# Nanobody variants against a Bacteroides plasmid stabilization system protein

Target sequence: MEIVWSKLAYEHFLEILIYVENNFGMLTAQKTRQKIQDKVNLLAKHPYIGIIDSDFSTLFNNITVRHLKLSPNVIYYLIDENRIVIAAMLHSKQSPETVRKTISEFLKQYK

Starting nanobody, numbered sequentially along the chain: DVQLVESGGGLVQPGGSLRLSCVASGFTGTIPWMGWVRQAPGKGLEWVSYIRADGTIRYADSVEGRFAISRDNAKNTLYLQMNRLKPEDTAVYYCAKEYMDEEDGLLTPRFIAGQGTQVTVSS

Folding the sequences together gives this model.
């Protein structure tokens, strides 16, 4: 199954890597990049392993948002037309309201 | 098709200098990372230096202060100036970059590296 990224998710990914590099160095940042890429690539073979976030299905007809934990971050994604769309990558300490706002902003522009 | 072509490797004595060049062609996307990796004989790949999308430059501890990365966007060329070379710098040096193809507001990541250029530091 093909993996594509929203611009927002890609910006989150870069922010994570910049943070890790600035605080823990270049080698640690590259290990973090590999871990995130491996977790995202796992979805190509196992697209339904993420936990469903039911809050979004009511607001955005027939769109099921799932999340997959990769501590300290959470990857939010959806499955559409045989594609996995990476919607956001947020820190696990983000409030539920911040998560809801972020994902909803992406979904309003999606399709 | 996106291609990276490295050049500037060779044989130098310890303490010597080399300047590596990497010419990119066929690229039309956003460049989040571009930089240099190396592989010493019998070892895995090691990041040497890179430029982030925001222009920030980073170096591996083993080369900081001796190597300088730069980019000429008009020529689509990445450089690595290597000074005070040591035998442990002996490796194949690869230019690598990640970019994102965009279609319908969605991004597909691409990673490419060139064929490599040999740097040998030996007395």
């Amino acid at each position: 199954m093909e993996i594509v990224w929203s611009k927002l998710a890609y910006e989150h990914f870069l922010e994570i890597l910049i943070y890790v590099e600035n605080n823990f160095g270049m080698l640690t940042a590259q290990k973090t990049r590999q871990k995130i890429q491996d977790k995202v690539n796992l979805l190509a073979k196992h697209p339904y392993i993420g936990i469903i976030d039911s809050d979004f299905s009511t607001l955005f007809n027939n769109i099921t948002v799932r999340h997959l934990k990769l501590s300290p971050n959470v990857i939010y994604y959806l499955i559409d037309e045989n594609r996995i769309v990476i919607a956001a990558m947020l820190h696990s300490k983000q409030s539920p309201e911040t998560v809801r706002k972020t994902i909803s902003e992406f979904l309003k522009q999606y399709k | 098709d996106v291609q990276l072509v490295e050049s500037g490797g060779g044989l130098v004595q310890p303490g010597g200098s080399l300047r590596l060049s990497c010419v990119a062609s066929g690229f039309t996307g956003t460049i989040p990372w571009m930089g240099w990796v190396r592989q010493a004989p019998g070892k895995g790949l090691e990041w040497v230096s890179y430029i982030r999308a925001d222009g920030t430059i980073r170096y591996a501890d083993s080369v900081e202060g001796r190597f300088a990365i730069s980019r000429d966007n008009a020529k689509n060329t990445l450089y690595l100036q290597m000074n005070r070379l040591k035998p442990e710098d002996t490796a194949v040096y690869y230019c690598a970059k990640e970019y994102m193809d965009e279609e319908d507001g969605l991004l597909t990541p691409r990673f490419i590296a060139g064929q490599g250029t040999q740097v040998t530091v030996s007395s």

All structures and binding outcomes here are computer predictions, and none has been measured.

## Y50L/Y59F/L107A

In the starting nanobody, the first baseline, Tyr50 hydrogen-bonds to target Glu21 and rests against Met26, which binder Tyr59 only grazes. Binder Leu107 makes a backbone hydrogen bond with target Trp5 and nestles among Trp5, Lys7 and Tyr10. The triple swap is predicted to be damaging. No reliable binding pose emerges; the lost hydroxyl at 50 or the lost bulk at 107 could be responsible.

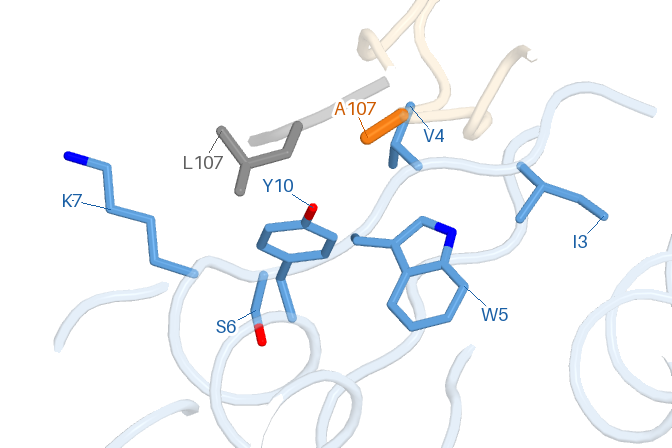
L107A overlaid on the baseline pose near target Trp5, Lys7 and Tyr10, with the old side chain gray, the new one orange and target residues blue. Here and below, any dashes link polar atoms that lie close in one sampled model; a bond that most other predictions lack is treated as absent in the text.

## Y50M/R52G/E98Y

Binder Tyr50 and Arg52 engage target Glu21 by hydrogen bond and salt bridge, while binder Glu98 pairs with target Arg33. The calculation disfavors this mutant and cannot place it with confidence. Losing complementary charges is a plausible cause, though the swaps cannot be judged separately.

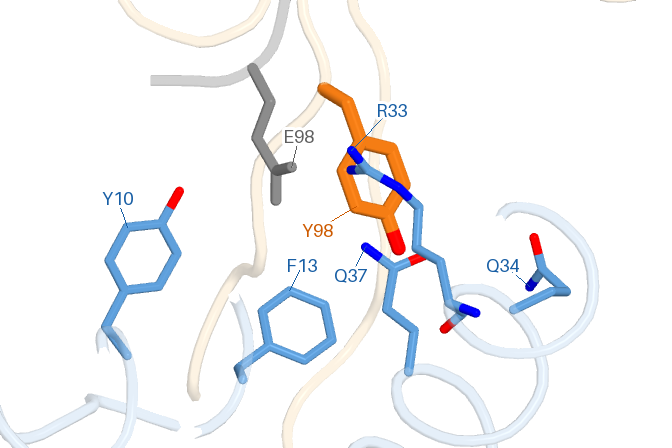
E98Y overlaid on the baseline pose near target Tyr10, Phe13 and Arg33.

## P32V/W33R

Binder Pro32 lies against target Tyr10 and Leu14, and binder Trp33 covers target Leu14, Leu17 and Arg33. Replacing both is predicted to be highly advantageous, and this mutant becomes the baseline.

Val32 only brushes Tyr10 and Leu14. The binder's new Arg33 hydrogen-bonds to target Gln30, despite sitting near the target's own positive Arg33. Elsewhere, binder Arg52 gains a hydrogen bond to target Asn22 and binder Leu106 reaches target Phe106, while binder Trp47 loses its packing against Gln30. Removing a bulky ring and a rigid proline may let the nanobody settle differently, but neither swap can take the credit alone.

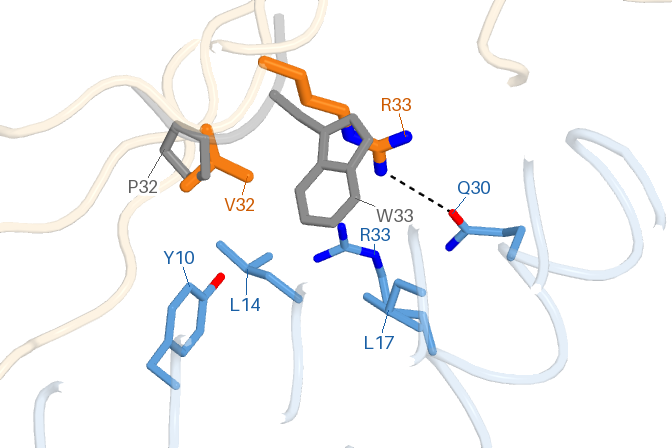
P32V/W33R with target Tyr10, Leu14, Leu17, Gln30 and Arg33.

## R52L

Binder Arg52 leans on target Ile18, forms a salt bridge with Glu21 and hydrogen-bonds to Asn22. Leucine here is strongly disfavored by the calculation, leaving no dependable pose. It could supply nonpolar contact to Ile18, so the missing charge and hydrogen bonding probably matter most on this polar stretch of helix.

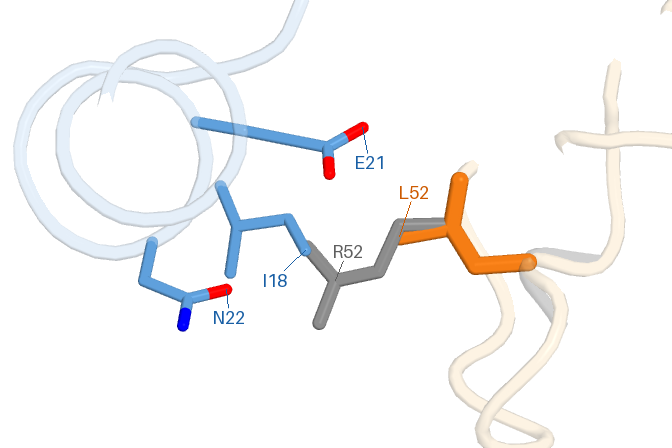
R52L superimposed on the baseline pose beside target Ile18, Glu21 and Asn22.

## R33L/Y50V/G105A

Binder Arg33 and Tyr50 hydrogen-bond to target Gln30 and Glu21, respectively, and binder Gly105 skims target Trp5 and Lys7. Together the swaps are predicted to be severely damaging. The mutant's placement is uncertain, perhaps because neither leucine nor valine can replace those side-chain hydrogen bonds.

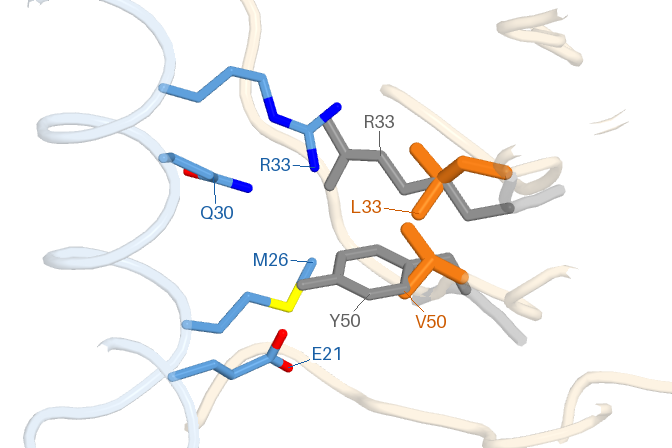
R33L/Y50V with target Glu21, Met26, Gln30 and Arg33.

## P109F

Binder Pro109 sits against Trp5 on a target strand. The calculation strongly disfavors phenylalanine and finds no convincing complex. The large ring may crowd the site, or the binder loop may depend on proline's restricted backbone.

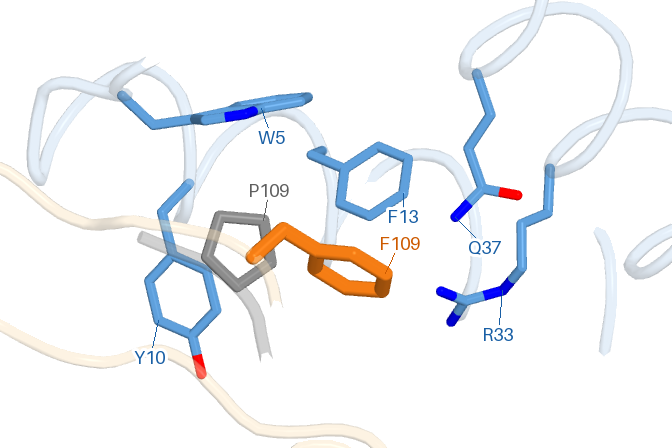
P109F with target Trp5, Tyr10 and Phe13.

## M100I/E103D/F111R

Binder Met100 contacts target Tyr10, whereas binder Glu103 and Phe111 have no consistent partner on the target. This combination is predicted to be advantageous, and all three swaps enter the baseline. Ile100 keeps the Tyr10 contact, and neither Asp103 nor Arg111 engages steadily. A shorter, less flexible side chain at 100 may help, but the unchanged contacts do not explain the gain.

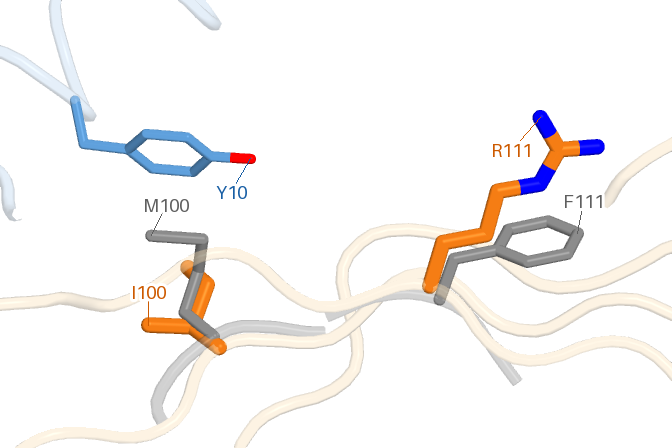
M100I/F111R with target Tyr10.

## R52H/I100S/L106Q

Binder Arg52 meets target Ile18 and Glu21, binder Ile100 meets Tyr10, and binder Leu106 lies against Val4 and Phe106. The mutant is heavily disfavored by the calculation, with no trustworthy pose. It replaces a salt-bridging arginine and makes two hydrophobic side chains polar, any of which could account for the decline.

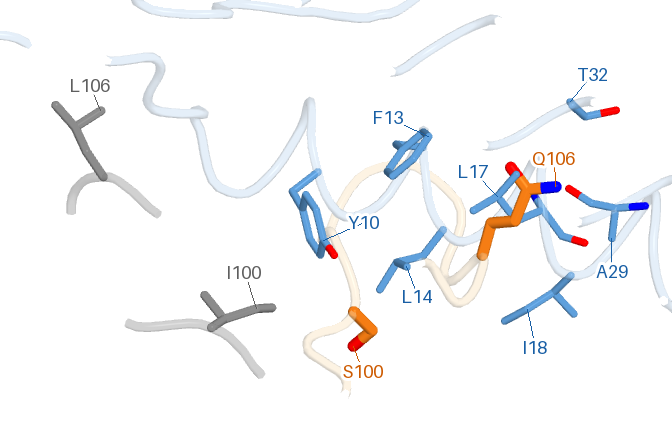
I100S/L106Q overlaid on the baseline pose, with target Tyr10, Phe13, Leu14 and Leu17.

## L107I/T108S/P109L

In this binder loop, Leu107 bonds to the backbone of target Trp5 and contacts Lys7 and Tyr10. Binder Thr108 grazes target Glu2, Ile3 and Val4, and binder Pro109 rests on Trp5 and Tyr10. Changing all three is predicted to be damaging.

Ile107 nevertheless keeps the backbone bond, Ser108 stays in light contact, and Leu109 extends to target Phe13. Binder Glu102 also gains a salt bridge with target Lys7. These contacts do not explain the result, although a less favorable loop shape might.

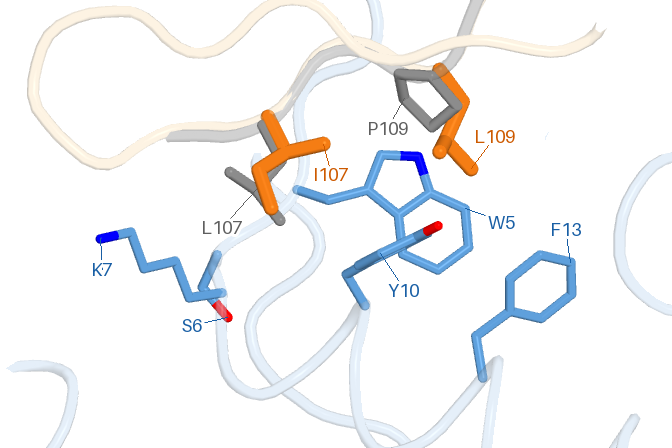
L107I/P109L with target Trp5, Lys7, Tyr10 and Phe13.

## V32Q/Y59W/I100K

Binder Val32 and Ile100 touch Leu14 and Tyr10 on a target helix, while binder Tyr59 just reaches target Met26. The calculation strongly disfavors these swaps and leaves the pose unresolved. Glutamine and lysine probably suit that largely nonpolar helix face poorly, and the tryptophan's share is unknown.

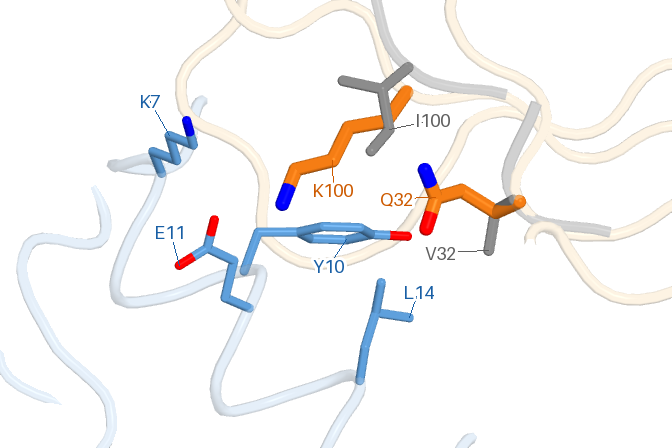
V32Q/I100K superimposed on the baseline pose near target Lys7, Tyr10, Glu11 and Leu14.

## Y50N

Binder Tyr50 lies across target Glu21 and Met26 and hydrogen-bonds to the glutamate. On its own, the swap to asparagine is predicted to be very damaging. No reliable pose remains. Asparagine can donate a hydrogen bond, so the position seems to need tyrosine's reach and ring as well as polarity.

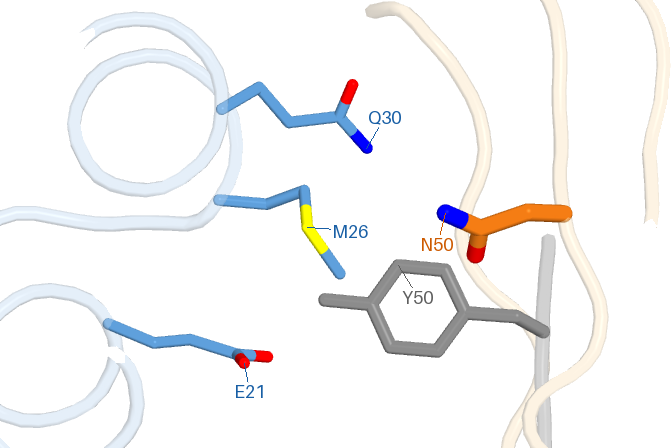
Y50N with target Glu21, Met26 and Gln30.

## P109I

Binder Pro109 is tucked against target Trp5 and Tyr10. Isoleucine is disfavored by the calculation. It retains both neighbors and adds target Phe13, while binder Trp47 gains a hydrogen bond to target Gln30, so lost contacts are not the explanation. As with the phenylalanine and leucine mutants, proline's compactness or its restraint on the loop may be what is missed.

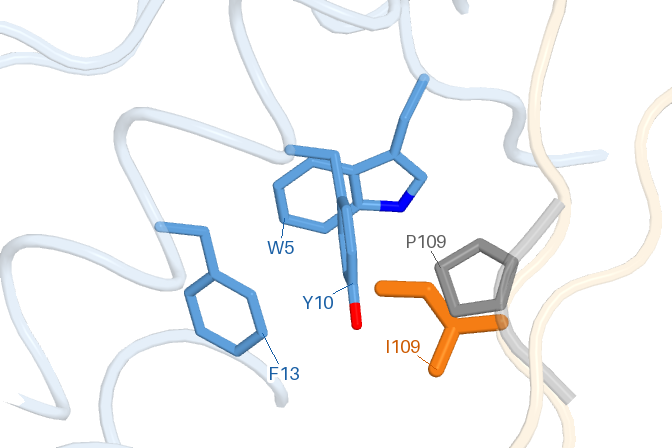
P109I with target Trp5, Tyr10 and Phe13.

## L106Y/L107R

Binder Leu106 contacts target Val4 and Phe106, and binder Leu107 pairs with the Trp5 backbone while touching Lys7 and Tyr10. This pair of swaps is predicted to be severely damaging. The complex is poorly defined; tyrosine may be too large at 106, and arginine at 107 may be repelled by target Lys7.

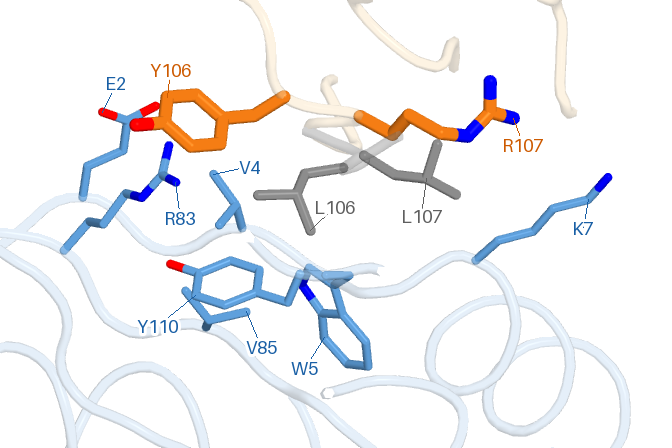
L106Y/L107R overlaid on the baseline pose near target Val4, Trp5 and Lys7.

## R33H/G105D

Binder Arg33 hydrogen-bonds to target Gln30, and binder Gly105 lightly touches target Lys7. The calculation heavily disfavors the mutant and settles on no clear pose. Histidine may fall short of Gln30, or the loop may need glycine's backbone freedom more than an acid near Lys7.

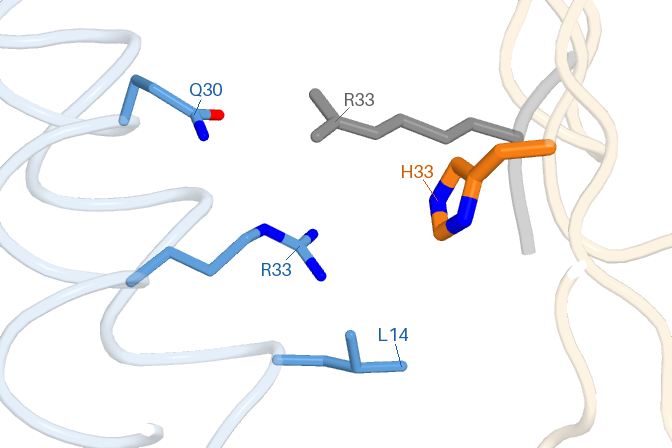
R33H superimposed on the baseline pose near target Leu14, Gln30 and Arg33.

## I100V

Binder Ile100 rests against target Tyr10, and valine shortens it by one carbon. The swap is favored by the calculation and joins the baseline. Val100 still contacts Tyr10, so no new partner explains the gain. The smaller branched side chain may simply fit beside the ring more comfortably.

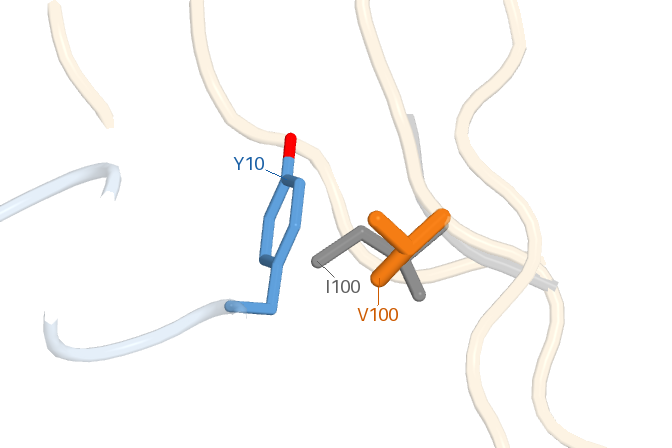
I100V with target Tyr10.

## V100G

Glycine removes the side chain with which binder Val100 meets target Tyr10. This is predicted to be highly damaging, and the nanobody can no longer be placed reliably. Position 100 appears to need some hydrophobic bulk, and glycine may also loosen the loop.

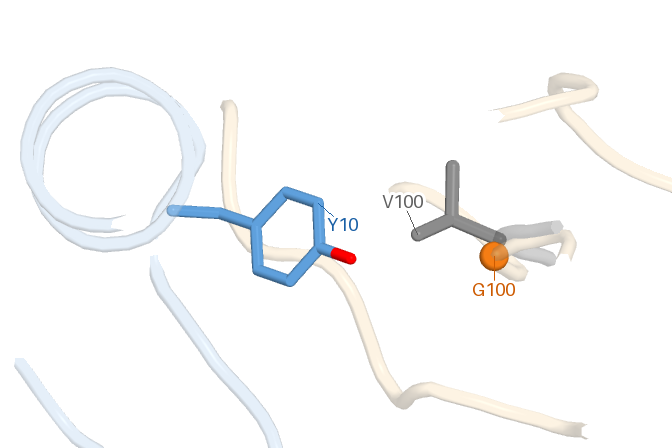
V100G overlaid on the baseline pose beside target Tyr10.

## Y50W/L106V

Binder Tyr50 engages target Glu21 and Met26, while binder Leu106 spans target Val4 and Phe106. The calculation strongly disfavors this mutant, yielding no credible pose. Tryptophan is bulkier and lacks tyrosine's hydroxyl, and valine has less reach than leucine, so either swap could disturb the fit.

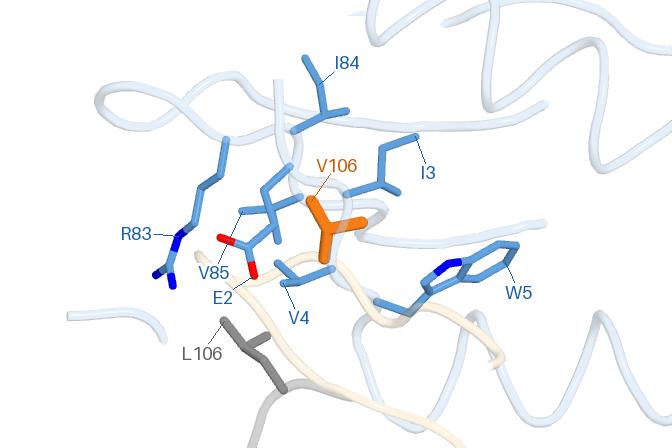
L106V overlaid on the baseline pose near target Val4, Trp5 and Val85.

## P32V/W33R/M100V/E103D/F111R

The best design of the series carries these swaps. The calculation strongly favors it over the starting nanobody and models its interface with confidence.

Final sequence: DVQLVESGGGLVQPGGSLRLSCVASGFTGTIVRMGWVRQAPGKGLEWVSYIRADGTIRYADSVEGRFAISRDNAKNTLYLQMNRLKPEDTAVYYCAKEYVDEDDGLLTPRRIAGQGTQVTVSS

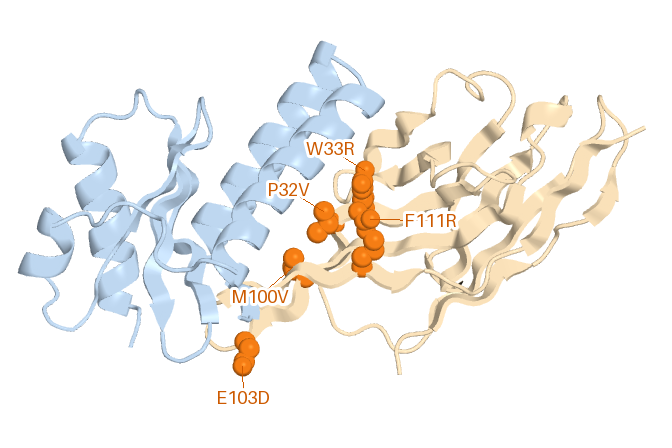
The whole final complex, with the target pale blue, the binder pale orange and side chains that differ from the start as orange spheres.

## What this target wants from a binder

Around target Glu21 and Asn22, the predictions favor long hydrogen-bond donors and positive charge. Binder Tyr50 bonds to Glu21 and covers Met26, while binder Arg52 and Arg58 each pair with Glu21 and bond to Asn22. Single swaps support keeping Tyr50 and Arg52. Arg58 is never varied, nor is binder Glu102, which pairs with target Lys7.

Binder Val32 and Arg33 are favored as a pair, contacting target Tyr10 and Leu14 on one side and Gln30 on the other. Target Arg33 forms a salt bridge with binder Glu98, which may offset the nearby positive charges of binder Arg33 and Arg111.

Around target Val4, Trp5 and Tyr10, the predictions favor closely fitted nonpolar side chains: valine at binder position 100, proline at 109 and, on evidence from combined swaps only, leucines at 106 and 107. The binder backbone at 107 also hydrogen-bonds to target Trp5.

The predictions argue against removing the polar partners of target Glu21, stripping binder position 100 to glycine, or enlarging binder Pro109. Mutants that put polar or charged residues at the hydrophobic positions are also disfavored. Extra contacts alone are a poor guide, since both mutants that gain packing against target Phe13 rank below their baseline.